Fitting a minibinder to a Nudix hydrolase

An arginine stands on a loop of our target, a Nudix hydrolase domain-containing protein from Actinomycetes, with a histidine beside it. Its positive charge is conspicuous in a site rich in glutamates and leucines. Facing it is a helical minibinder of 69 residues.

The target sequence: MSPLAVNGAGDELTAFHRVPENPPPGDAPLPLALVALWSHDRLLLAFNRHRREWELPGGMIDPGETPRQAALRELREETGLQVPRLSFSGYAEYVLGPERRVEYAAVYLADGADAHGTFTPNEEIGEVTWWHGQELPGRIQVLDTTLAALARTASGGSGAARPVADGGPGER

The starting binder: PELYYLEDYRLRYYIKKFKKAGSLEEKKAVLENILELKREFREKGNREGEEEVNRAFMRLAREYLELLQ

Predicted starting complex, target first:
Amino acid sequence: MSPLAVNGAGDELTAFHRVPENPPPGDAPLPLALVALWSHDRLLLAFNRHRREWELPGGMIDPGETPRQAALRELREETGLQVPRLSFSGYAEYVLGPERRVEYAAVYLADGADAHGTFTPNEEIGEVTWWHGQELPGRIQVLDTTLAALARTASGGSGAARPVADGGPGER
Amino acid sequence: PELYYLEDYRLRYYIKKFKKAGSLEEKKAVLENILELKREFREKGNREGEEEVNRAFMRLAREYLELLQ
Repeated sequence: MSPLAVNGAGDELTAFHRVPENPPPGDAPLPLALVALWSHDRLLLAFNRHRREWELPGGMIDPGETPRQAALRELREETGLQVPRLSFSGYAEYVLGPERRVEYAAVYLADGADAHGTFTPNEEIGEVTWWHGQELPGRIQVLDTTLAALARTASGGSGAARPVADGGPGER
Repeated sequence: PELYYLEDYRLRYYIKKFKKAGSLEEKKAVLENILELKREFREKGNREGEEEVNRAFMRLAREYLELLQ
């Protein structure tokens, strides 16, 4: 019964389902698509101005959009980055709020070596960073960083290596 | 103090809908959706989430009023 991660509001990441992208889970809503964009051992995080928190790129799936389309759109809108393709990794399962509502997110991987574009601050996102485990100013959304690590590894990783300590810019 | 995880994404979705709306009537309808989200946080006892949604509401409401002149 232990969640994989719990944030400061008590929302829980309870499972990561490594299943085919189609069909999506049908037993609860799937409102959200997220992108774990990795360059070597650095993860792209975006600073959410409203939550004052570092998170994965992503957002709500628009009507008529597939989760994959939403992931690409949100990556571009929030960070200015585009990638030629996403690799589907799985479905995150959450238990949310005091009602303990179950909801899903579709989780995609992208390779920073293939990314192009530049970040410009916008109303949602104030900054981006290539995170390798260092302290950041502000909170880090633990649900997202836990999920990004799970998404990267086929079985949750054996002998978890520390994030790469190289502070190189890693921008594309 | 933070919004619940997906409720933050719902607020961001409504903010984007407000910006993209093509008419004042559509913008007003989105403001009403944001007030409903505020009420949901109040009912759940999440004072800080309620305040965060209220700040967004007030900002967008000011934008709306400026469009009315």

All structures and binding outcomes here are computed, and none has been measured. Each round makes substitutions in the baseline, the best design so far, and is judged against it.

Round 1 introduces Y4D/L6V, and the predicted verdict is a large impairment of binding. In the baseline, binder Tyr4 lies in the opening loop against target Ala9, Asp11, Gly97 and Pro98. Binder Leu6, in the first helix, nestles among target Pro31, Leu32, Leu96 and Glu103. Both substitutions remove nonpolar surface, but the variant cannot be placed reliably, and this round alone cannot apportion the blame.

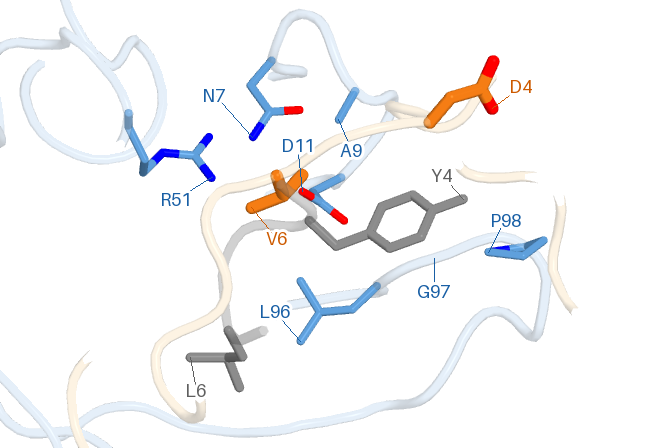
Y4D/L6V overlaid on the baseline pose near target Ala9, Asp11 and Leu96, with old side chains gray, new ones orange and target residues blue. Each close-up shows one of several predicted models, with close polar atoms joined by dashes; only those that persist from model to model count as bonds in the text.

In round 2, modelled engagement of the target by the L6V/K20R variant wanes sharply, again with no dependable pose. Binder Lys20, in the first helix, only grazes target Glu77, and arginine keeps its charge. Suspicion therefore falls on valine, which is shorter than leucine and less comfortable in a helix.

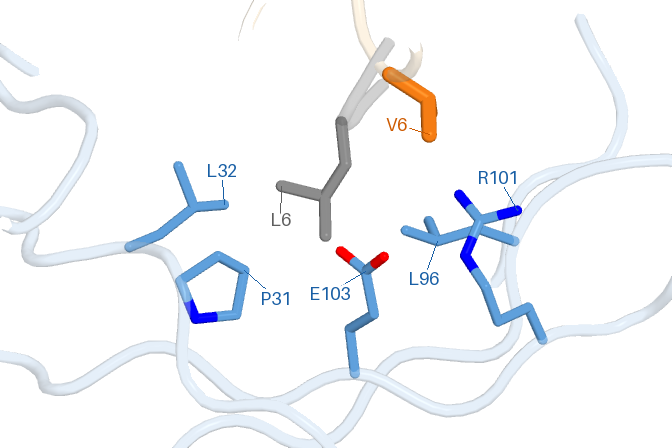
L6V among target Pro31, Leu32, Leu96 and Glu103.

Round 3 tries R59I, which greatly weakens predicted binding. Binder Arg59, in the third helix, merely brushes target His50 and Glu123. Losing a positive charge near an acidic site might matter, but such faint contacts do not explain the result, and the variant gives no trustworthy pose.

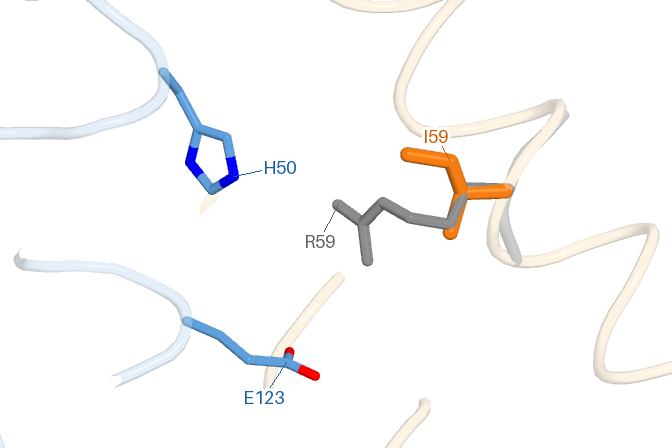
R59I overlaid on the baseline pose near target His50 and Glu123.

In round 4, with Y4D alone, computed recognition of the target is far better than in the baseline. The binder gives up the tyrosine's packing, while the aspartate rests against target Leu96 and forms a salt bridge with Arg101. That pairing plausibly outweighs repulsion from target Asp11. Binder Asp8 also gains a salt bridge to target Arg51, the loop arginine. Y4D is carried forward, and the comparison with round 1 now pins that loss on L6V.

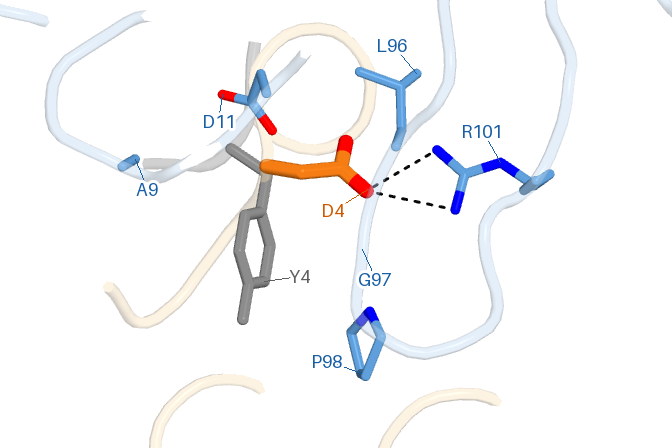
Y4D beside target Asp11, Leu96 and Arg101.

For Y9F/K44A in round 5, the expected change in binding is a large decrease. Phenylalanine keeps the first-helix contacts of binder Tyr9 with target Leu32, Arg51, Gly59 and Met60, but lacks its hydroxyl. In the second helix, alanine removes the salt bridge from binder Lys44 to target Glu99. The broken bridge is the more visible loss, though either substitution could be responsible.

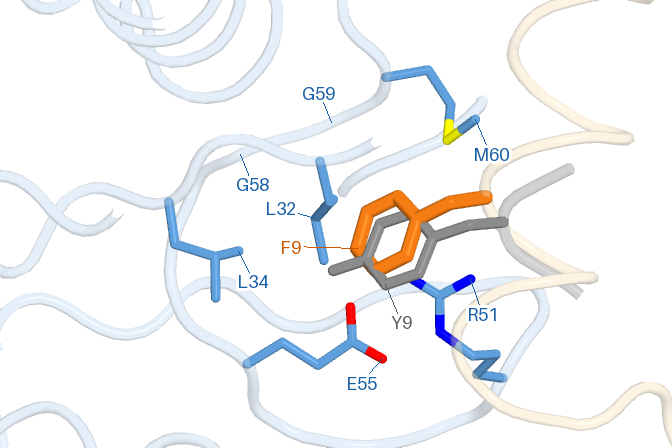
Y9F against target Leu32, Arg51, Gly59 and Met60.

As I read the prediction, E7D in round 6 is a non-event for binding. The shorter acid in the binder's first helix keeps its salt bridge to target Arg101 and trades one like-charged neighbor, Glu99, for another, Glu103. It looks like an even exchange, and the baseline keeps Glu7.

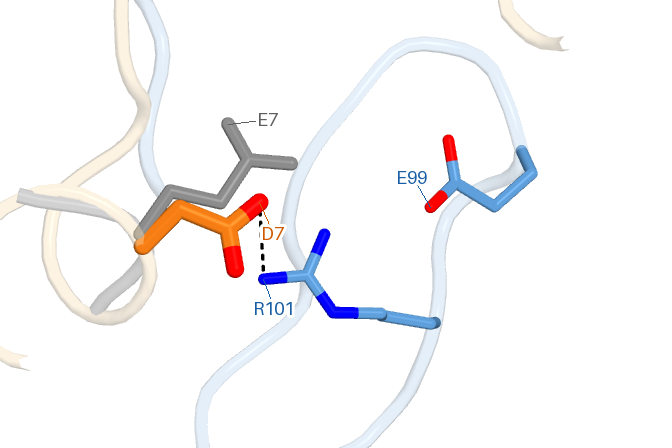
E7D near target Glu99 and Arg101.

With Y5F/L6E in round 7, the computed verdict is a severe impairment. Binder Tyr5, at the head of the first helix, lies against target Asp11, Leu32, Tyr94, Gln141 and Leu143 and hydrogen-bonds to Asp144. Phenylalanine cannot make that bond, while glutamate at position 6 would push a charge toward target leucines and Glu103. Either could hurt, and there is no reliable pose to help separate them.

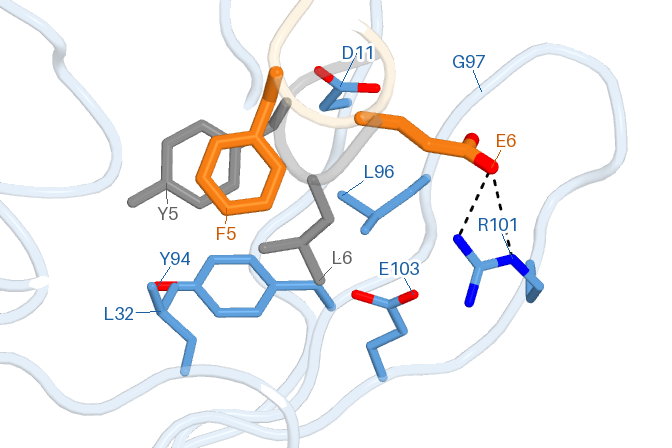
Y5F/L6E with target Asp11, Leu32, Tyr94, Leu96 and Glu103.

In round 8, predicted engagement by the Y13Q variant wanes. Binder Tyr13, midway along the first helix, leans on target Met60 and hydrogen-bonds to Asp62. Glutamine does both too, so the contacts offer no clear explanation. Perhaps a broad aromatic ring covers methionine better than a flexible amide does.

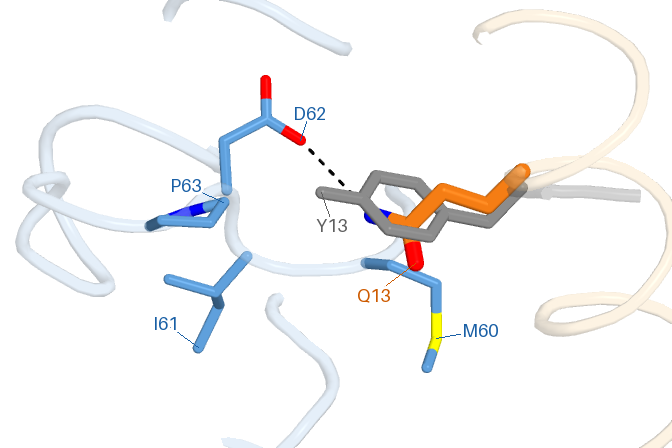
Y13Q beside target Met60, Asp62 and Pro63.

Round 9 brings D8H, which has essentially no effect on modelled binding. Histidine at this first-helix position still touches target Arg51 but loses the salt bridge. Meanwhile, binder Arg12 gains bridges to target Glu55 and Glu124, which may compensate. The baseline stays as it is.

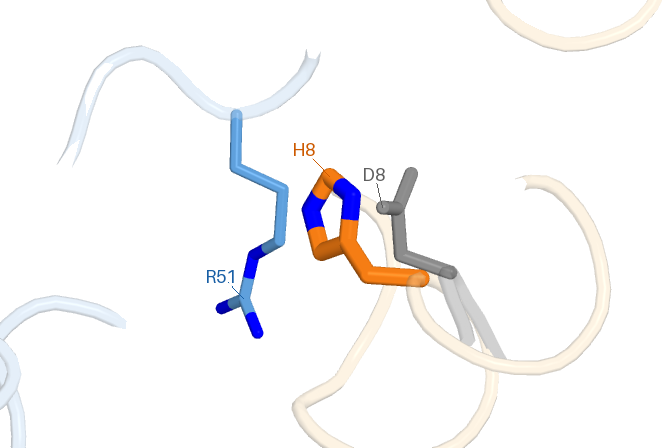
D8H next to target Arg51.

In round 10's D4E/R12M variant, predicted recognition is far poorer than in the baseline. Binder Glu4 retains the bridge to target Arg101, and Met12, in the first helix, touches target His50 as the arginine did. Binder Lys44, however, loses its bridge to target Glu99. The longer acid may shift the fit, or the target's glutamates may favor a positive charge at position 12. The pair leaves this unresolved.

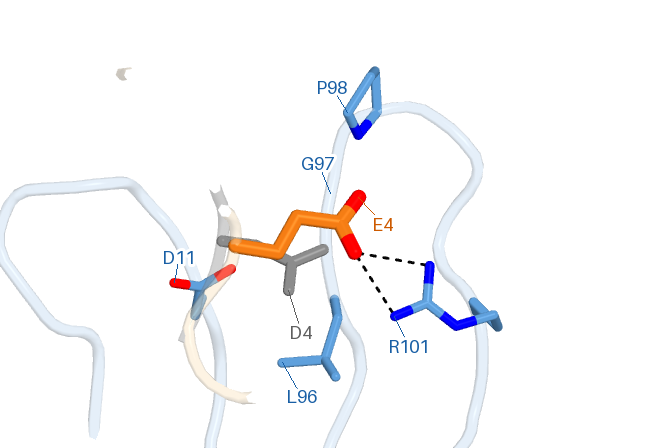
D4E near target Leu96, Gly97 and Arg101.

For D8N/K19R in round 11, the computed change in binding is negligible. Binder Asn8 stays against target Arg51 without a salt bridge, suggesting again that this bridge is dispensable. Farther along the first helix, Arg19 preserves the lysine's pairing with target Glu123 and adds some packing there. Neither substitution is kept.

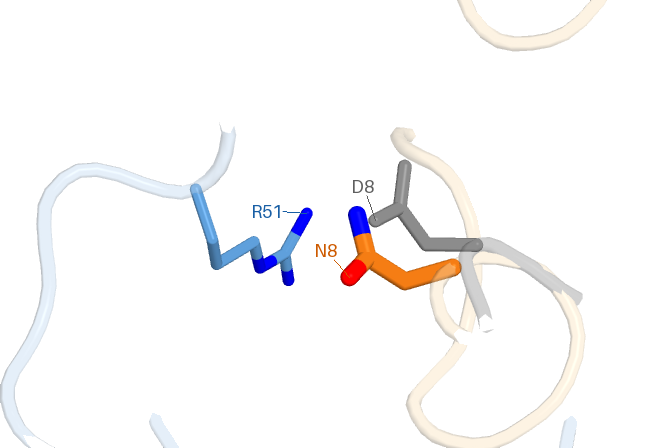
D8N next to target Arg51.

Going by the prediction, D8W/F41V in round 12 is a gain for binding. Where binder Asp8 paired with target Arg51, tryptophan spreads across both His50 and Arg51, whose flat side-chain groups suit an aromatic ring. Binder Glu2 also gains a bridge to target Arg139, although binder Glu7 loses its bridge to Arg101. Position 41, in the second helix, makes no lasting target contact before or after. Tryptophan is the likelier contributor, but it is not tested alone. Both substitutions enter the baseline.

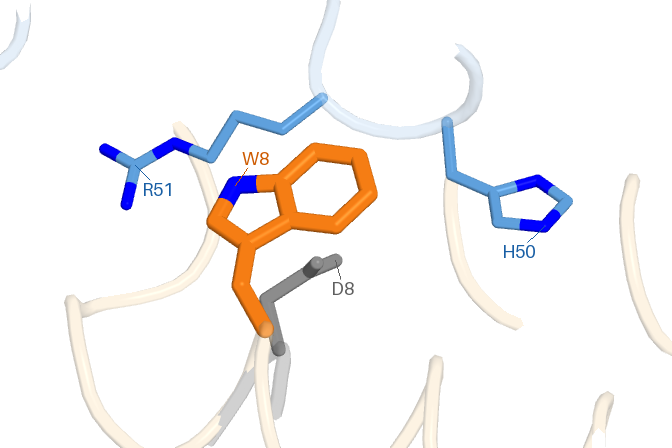
D8W beside target His50 and Arg51.

When round 13 introduces K16R/K19V, the expected verdict is impairment. Binder Lys16, in the first helix, already pairs with target Glu74, Glu77 and Glu124, and arginine adds Glu78. Valine at position 19, though, abandons the bridge to target Glu123, and binder Arg12 and Ile15 come away from target His50. These losses may outweigh an extra partner for an already well-paired charge.

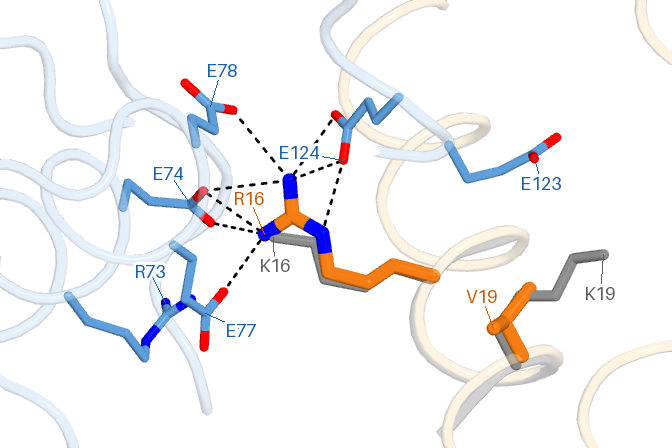
K16R/K19V facing target Glu74, Glu77, Glu78, Glu123 and Glu124.

In round 14, modelled engagement by the K27Y variant persists about unchanged. Neither side chain at this second-helix position keeps in touch with the target, which probably explains the indifference. A bridge appears between binder Lys17 and target Asp62 without evident benefit, and the baseline keeps Lys27.

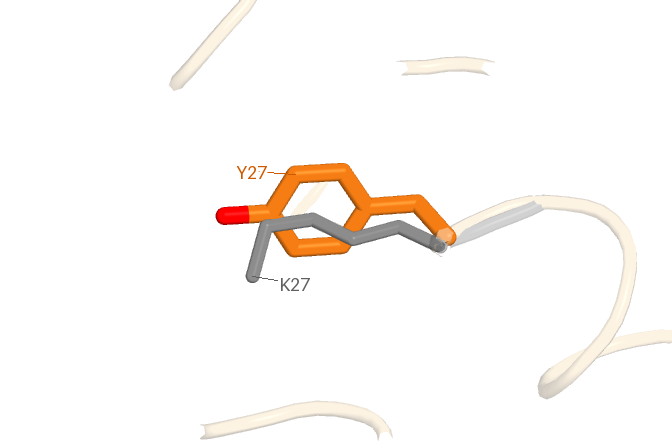
K27Y, with no target residue close enough to draw.

Round 15 tries E2D/D4Y, which strongly weakens predicted binding. In the binder's opening loop, shortening Glu2 keeps the bridge to target Arg139 but loses the one to Arg51 and leaves the acid near Glu53. Binder Tyr4 recovers its original packing at the cost of the bridge to target Arg101, and Trp8 slips off target His50. The result agrees with round 4, though E2D may share the blame.

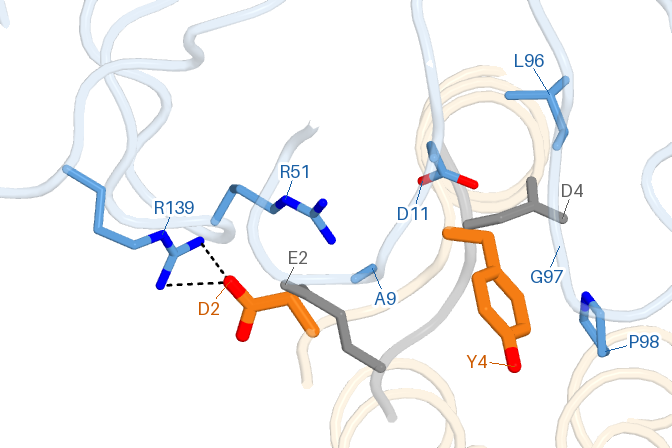
E2D/D4Y near target Ala9, Asp11, Arg51, Pro98 and Arg139.

The best design overall is the round 12 variant, Y4D/D8W/F41V relative to the start, and it is predicted to bind far better than the starting binder.

Its sequence: PELDYLEWYRLRYYIKKFKKAGSLEEKKAVLENILELKREVREKGNREGEEEVNRAFMRLAREYLELLQ

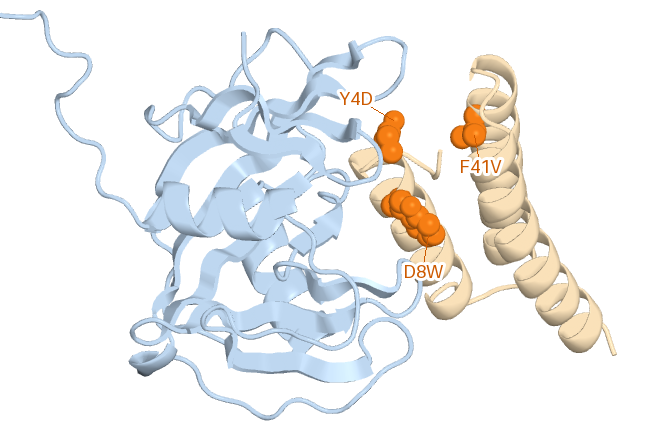
The whole final complex, with the target pale blue, the binder pale orange and the side chains changed by Y4D/D8W/F41V as orange spheres.

The predictions favor a binder whose first helix carries most of the interface. Tyr5, Leu6 and Tyr9 gather around target Leu32, and position 6 clearly prefers leucine to valine. Position 13 does better with tyrosine than glutamine against target Met60. Position 8 tolerates losing its charge, and the best design places a tryptophan there, across target His50 and Arg51, in combination with binder Val41.

Around that core, the predictions favor complementary charges. Aspartate at binder position 4, facing target Arg101, has the clearest support. Evidence from paired substitutions also argues for keeping binder Glu2 near the target's arginines, and Arg12, Lys16, Lys19 and Lys44 near its glutamates. The changes to avoid are shortening or charging Leu6, returning position 4 to tyrosine, and making basic residues nonpolar, even the peripheral Arg59. The hydroxyls of Tyr5 and Tyr9 are also safest left in place, although neither is tested alone.